# Mutating a minibinder against a Rhodococcus DUF2786 domain-containing protein

Target sequence: MLGKIRGLLAKAESTQFPAEAEAFSAKAQDLMTRYAIDHALLESDNPRGSIGDVTTRRILVDSPYSEAKSLLLHSVCEANGARTLWYKRFALVNIVGLEVDLDLCELLFTSLLVQSSRALDELAESPEARGRSFRKSFLIAYAHRIGQRLLEARERATKAASEHHGSALLPILAERSDAVNKAFTAMYPSTTEVLIEARDHAGRRAGRAAAERADLTGGRERIDKSDLAS

Starting binder: MSYLIEANFPFPRDAGRRYTRADLVAAARETLDALVARGILPPDEADDLKAELDRRYGDETGEPFGSPREFLDAYERVIEEVVRELLR

A model of the two together, with the target as the first chain:
């Protein structure tokens, strides 16, 4: 399963065509969701339970635009069963979840960083697109719309899997989500929500447009749909 | 509207001063106190955990942490271990 996901990301990273990227994005998110569901079903028989398997990773989020990049990581994690805590002073994000979900989050986050950087470079022919305000707002809007797209894809894949595996799937997934939330709340009993705004209107519009075209599988390589059925 | 969730930690902000193991223990104790205040951790269990923190990390002869990120990594490992035991 992870080998197929990595292969999809490698193939999608090579595509330059947004319509093909969107098709691969839906397939890869579906596959990642099914992989997480298969893992959840296997672990539901584990006598230790899922709460003991919640772990953390510290993700360095480099300048420039570490705030906006952190929001992208947050959007990816929220759609993939993980929670995030931002350490603004340390330019990093702590991600909390099951190890398999954290693997998927890191993989997708890295891919989307490359795609967003490439999209910004393509816009840099315009002097307006070189400004910090434009680029920050681009990335913020990009992160927000990517999060929406990932959640929509996750919901579709979960519904399809529930129809296939029966009504017992949803309580299992809810128990895993609850375990992650309990661990997060226990680790971080005092937190603040920090509003992240895309203040440059041209940057915001361009970022949303790029996110609509983004390949949620890595954006580089074409993937034959028949290969995904194997 | 997009939000990030930031930790409310009272870490020392002194420029040019390295974080120490005493700073780690103090920050962890404050987190345990917050868990007690929220009703997540019983006070007697918090006392036991504080004693364990002192035993594991209260070595005054240890070197300071080499960077703020090393300090944070150590702090996060402590809290993760505590929470894992609390919720097992």

All structures and changes in binding described here are computed predictions, not measurements.

## L to V at position 87

Binder L87, on the third helix, rests against target I51. How does a shorter side chain compare with the parent, the best design so far?

Prediction: The candidate binds more weakly, so the parent stays. V87 has no lasting contact with the target, probably because valine cannot reach I51.

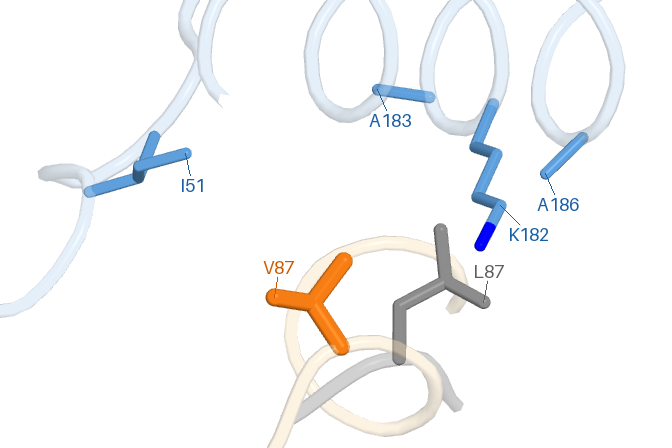
L to V at position 87 near target I51, K182, A183 and A186, with the old side chain gray, the new one orange and target residues blue. Each close-up shows one of several predicted models, with close polar atoms joined by dashes; the text counts only contacts that most of the models share.

## Y to N at position 3 and L to Y at position 4

On the binder's first strand, Y3 touches target E193, V194 and L195. L4 nestles among target S70, L71, H74, W86 and I196, and its backbone pairs with V194. What happens when both change?

Prediction: The pair scores below the parent and is dropped. The strand shifts: N3 hydrogen-bonds to target H144 and I196, while Y4 lies against E193 and L195. Tyrosine may be too bulky for leucine's pocket, though either mutation could contribute.

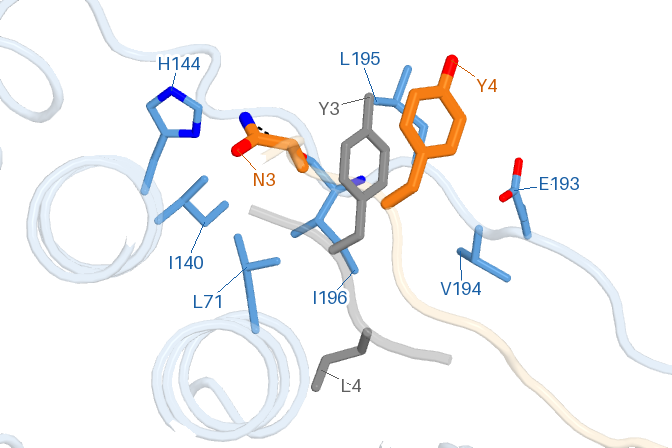
Y to N at position 3 and L to Y at position 4 near target L71, H144 and E193 to I196, with the old binder overlaid on the new pose.

## R to Y at position 13

Binder R13, in a loop, only grazes target R89, another positive residue. Does an uncharged ring matter here?

Prediction: Binding is about the same, and the parent stays. Y13 lies against target R89 and F90, but binder Y3 and N8 lose contacts, perhaps offsetting the gain.

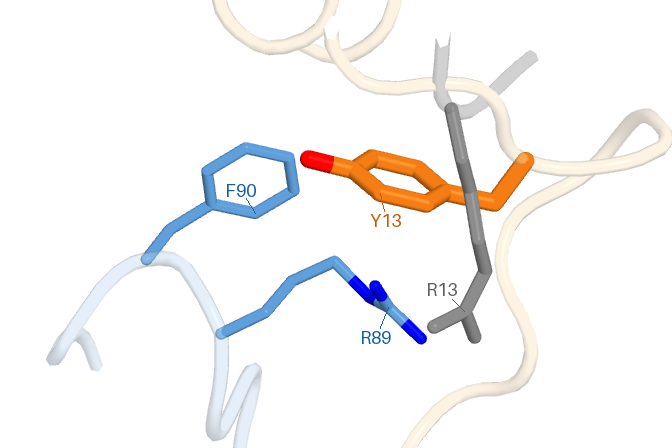
R to Y at position 13 beside target R89 and F90.

## D to L at position 73

Binder D73, on the third helix, forms a salt bridge with target R58. What does removing the charge do?

Prediction: The candidate scores level with the parent and is not kept. L73 still touches R58, so either the bridge adds little or nonpolar contact makes up for it.

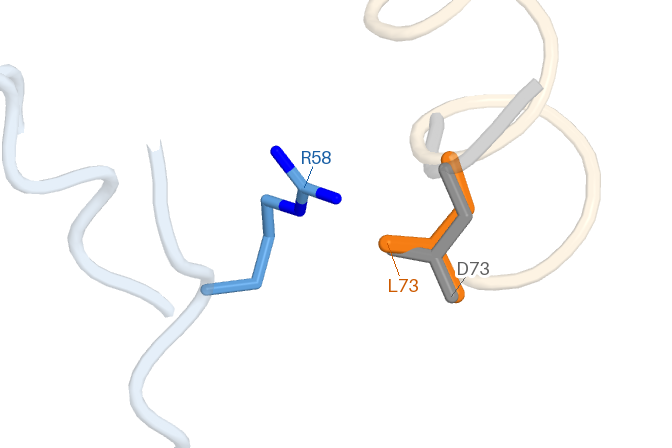
D to L at position 73 beside target R58.

## R to A at position 13 and L to F at position 87

Binder R13 brushes target R89, and L87 meets target I51. What follows from shrinking one and enlarging the other?

Prediction: Little changes, and neither mutation is carried forward. A13 remains marginal, while F87 touches target A186 as well as I51. Alongside the valine result, this suggests that position 87 needs enough reach, with no evident reward for more bulk.

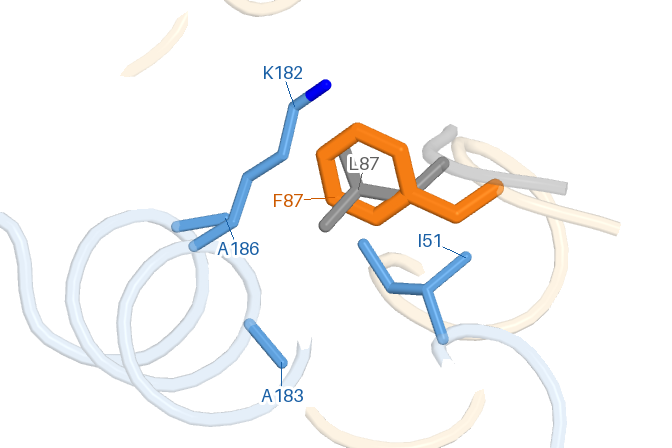
L to F at position 87 near target I51, K182, A183 and A186.

## Y to H at position 3

Binder Y3 lies along target E193, V194 and L195. How does a smaller, more polar ring fare?

Prediction: It roughly ties with the parent, which stays. H3 still touches V194 and L195, and its backbone hydrogen-bonds to target H74. Tyrosine itself appears dispensable.

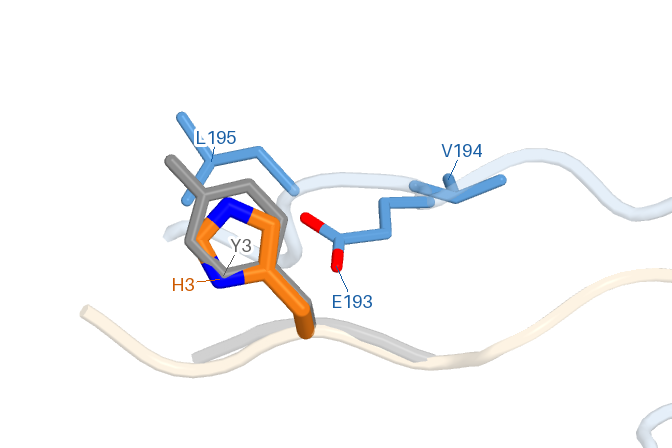
Y to H at position 3 beside target E193, V194 and L195.

## F to D at position 11

Binder F11, in a loop, leans on target R89 and F90. What comes of offering that arginine a negative charge?

Prediction: This candidate is expected to bind more weakly and is set aside. D11 forms a salt bridge with R89 but loses F90. An exposed charge pair, competing with water, probably cannot replace the ring's hydrophobic contact.

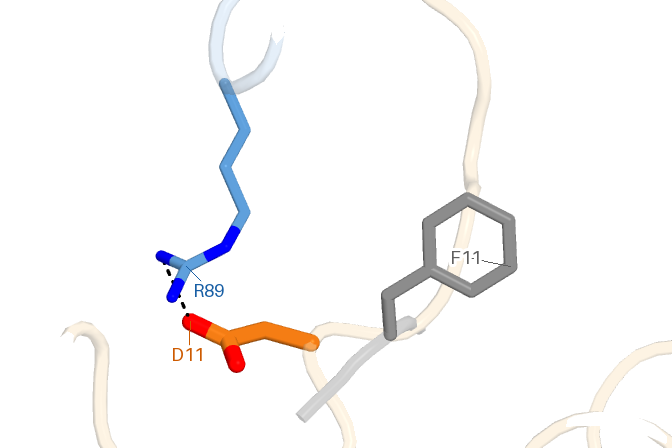
F to D at position 11 beside target R89, with the old binder overlaid on the new pose.

## L to T at position 4

Binder L4 occupies the pocket lined by target L71, H74, W86 and I196. What does a small polar residue do there?

Prediction: Threonine scores below the parent, so leucine stays. T4 sits outside the pocket, against target E193, V194 and L195, and binder Y3 moves to target L71. As with tyrosine, the strand slips, suggesting that a well-fitted hydrophobic side chain holds it in register.

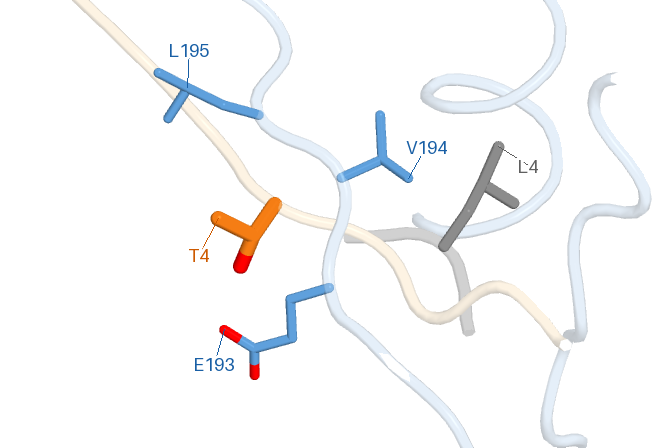
L to T at position 4 near target E193, V194 and L195, with the old binder overlaid on the new pose.

## L to Q at position 72

Binder L72, on the third helix, sits against target Y87, F90 and L92. How does an amide of similar size compare?

Prediction: The candidate scores far below the parent and is discarded. It cannot be placed reliably on the target, so its contacts are unknown. Burying a polar group against this hydrophobic patch is probably costly.

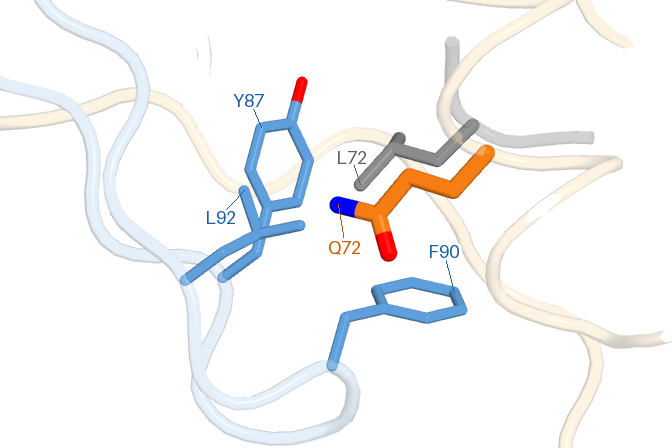
L to Q at position 72 near target Y87, F90 and L92, with the variant overlaid on the parent's pose.

## I to H at position 5

Binder I5 touches target T191 and pairs through its backbone with target W86. Does the side chain's identity matter?

Prediction: There is no clear difference, and the parent stays. H5 touches target E193 instead, but the backbone bond to W86 survives and may be what counts.

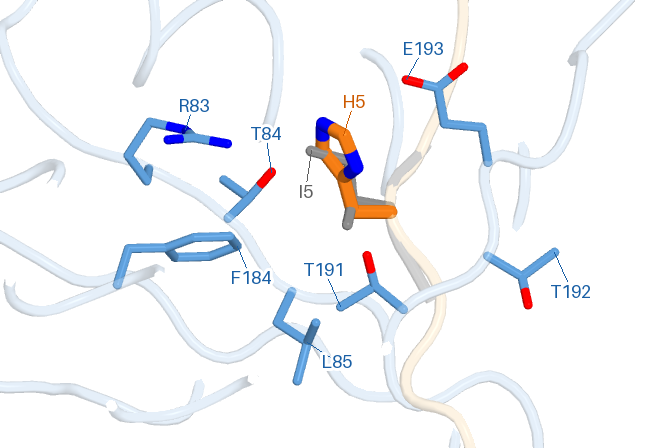
I to H at position 5 near target T84, L85, T191 and E193.

## E to A at position 30 and T to N at position 31

On the binder's first helix, E30 makes no regular target contact, while T31 touches target P189. What do these mutations do together?

Prediction: The candidate is predicted to bind more tightly and becomes the parent. A30 stays clear of the target and N31 still touches P189. The contacts do not explain the gain, and neither mutation can be credited alone.

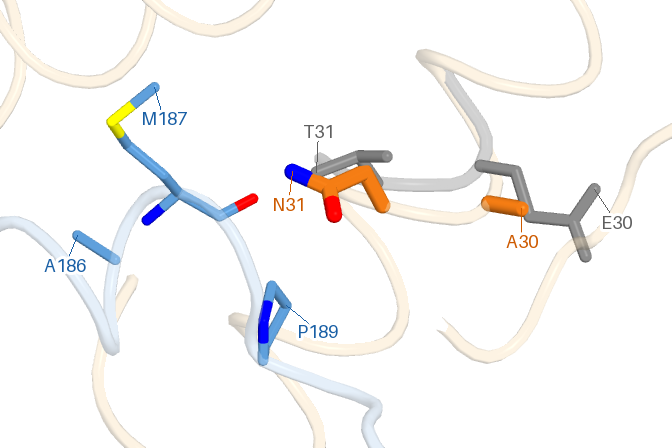
E to A at position 30 and T to N at position 31 near target A186, M187 and P189.

## E to W at position 6 and A to M at position 7

At the end of the binder's strand, E6 touches target W86 and V194, and A7 touches L85 and Y87. Their backbones bond to target T192 and W86, respectively. What is the effect of larger side chains?

Prediction: Binding is weaker, and the parent stays. Both new residues merely skim the target, and those backbone bonds disappear. Bulk at either position may push the strands apart.

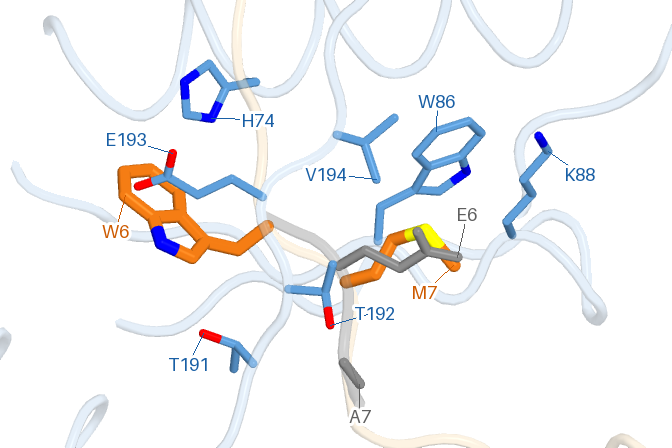
E to W at position 6 and A to M at position 7 near target W86, T191, T192 and V194.

## Y to R at position 3

In this parent, binder Y3 touches target E193, and its backbone bonds to target H74. What does a positive charge do beside the glutamate?

Prediction: The two designs score alike, so tyrosine stays. R3 keeps the backbone bond, touches target L195 and forms a salt bridge with E193. As histidine suggested, this position seems tolerant, perhaps because it is partly exposed.

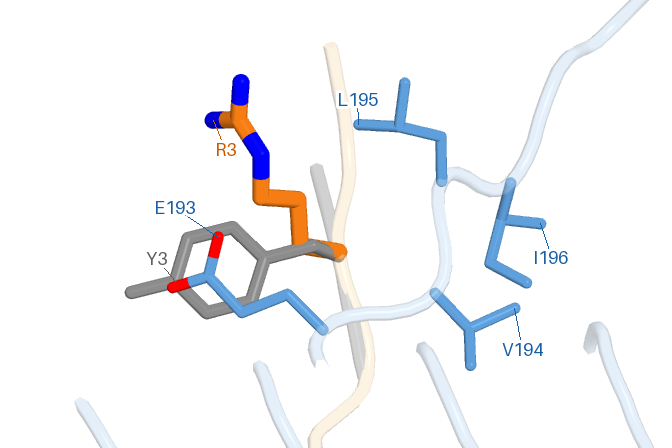
Y to R at position 3 beside target E193 to I196.

## L to I at position 4

Binder L4 still fills the pocket around target L71, H74, W86 and I196. Can the pocket tell leucine from its isomer?

Prediction: Binding is essentially unchanged, and the parent stays. I4 keeps those contacts and the backbone bond to target V194. Unlike tyrosine or threonine, it matches leucine in size and hydrophobicity, which likely preserves the register.

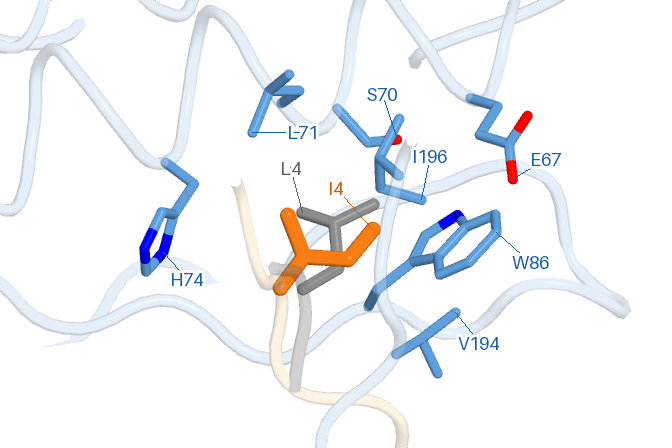
L to I at position 4 among target L71, H74, W86, V194 and I196.

## F to A at position 71

Binder F71, on the third helix, has no persistent contact with the target. What happens when its ring is removed?

Prediction: The candidate scores above the parent and replaces it. A71 does not engage the target either. Elsewhere, binder N31 and E80 gain hydrogen bonds to the backbones of target A186 and T56, and R69 meets target F90, while N8 loses contacts. The helices may settle differently, an indirect effect.

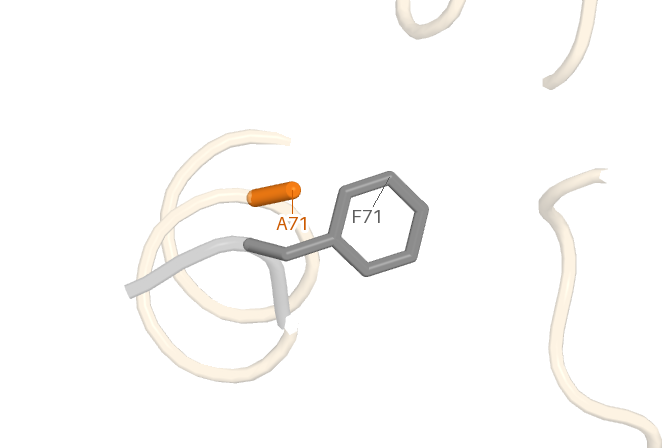
F to A at position 71, with no target residue close enough to be drawn.

## A to G at position 7

Binder A7 touches target L85 and Y87, and its backbone bonds to W86. What if it has no side chain at all?

Prediction: Tighter binding is expected, making this the new parent. G7 gives up the side-chain contacts but keeps the backbone bond. Glycine may ease the turn out of the strand, consistent with the weaker prediction for the pair containing methionine here.

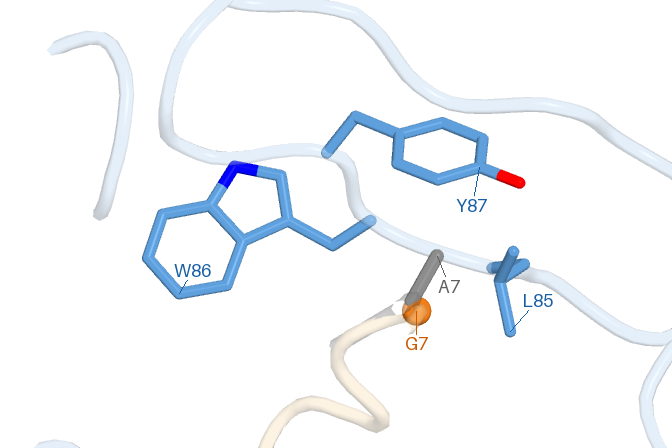
A to G at position 7 beside target L85, W86 and Y87.

## F to H at position 9 and L to A at position 35

Binder F9, in a loop, touches target F90, while L35, on the first helix, covers target A186 and P189. How does the design respond to less hydrophobic residues?

Prediction: It falls below the parent and is dropped. H9 keeps F90, but A35 retains only P189, and binder N8 loses its hydrogen bonds to target S190. Reduced hydrophobic burial is a plausible cause, though the mutations cannot be separated.

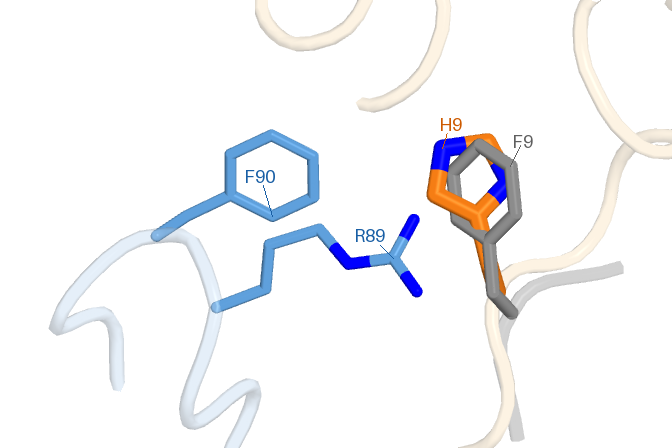
F to H at position 9 near target R89 and F90.

## I to L at position 40

Binder I40, in a loop, lies just at the edge of target T185. Does different branching register?

Prediction: The candidate matches the parent and is not adopted. L40 is equally peripheral, so the swap probably leaves the interface as it was.

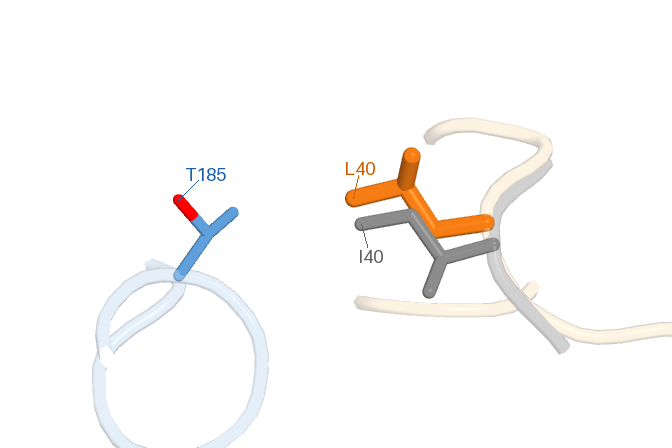
I to L at position 40 near target T185.

## The resulting design

The best design carries A to G at position 7, E to A at position 30, T to N at position 31 and F to A at position 71. It scores far above the start, with a confidently modelled interface.

Final binder: MSYLIEGNFPFPRDAGRRYTRADLVAAARANLDALVARGILPPDEADDLKAELDRRYGDETGEPFGSPREALDAYERVIEEVVRELLR

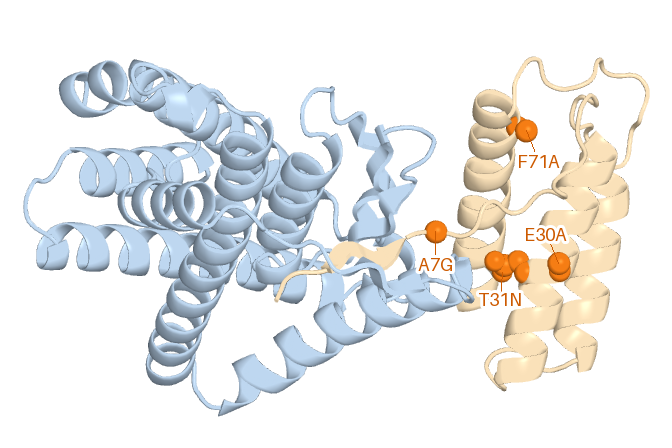
The final complex, with the target pale blue, the binder pale orange and side chains that differ from the start as orange spheres.

## What does this target want from a binder?

The predictions favor a binder strand paired with target W86, T192 and V194, anchored by leucine or isoleucine at position 4. They also favor leucine at 72 against target Y87 and F90, and a hydrophobic residue at 87 long enough to reach target I51. Phenylalanine is preferred to aspartate at 11, although its contacts do not persist in the final model.

Glycine is favored at binder position 7 and alanine at 71, as are A30 and N31 together. F9 and L35 are best retained, on evidence from a paired mutation. Binder E76 hydrogen-bonds to target Y87, N94 and Y188, and E80 to T55 and T56, but neither is varied, so their importance is untested.

Binder positions 3, 5, 13, 40 and 73 tolerate the replacements tried. The predictions argue against polar residues at the hydrophobic anchors, bulk at positions 6 and 7 together, and relying on added salt bridges, which bring no gain here.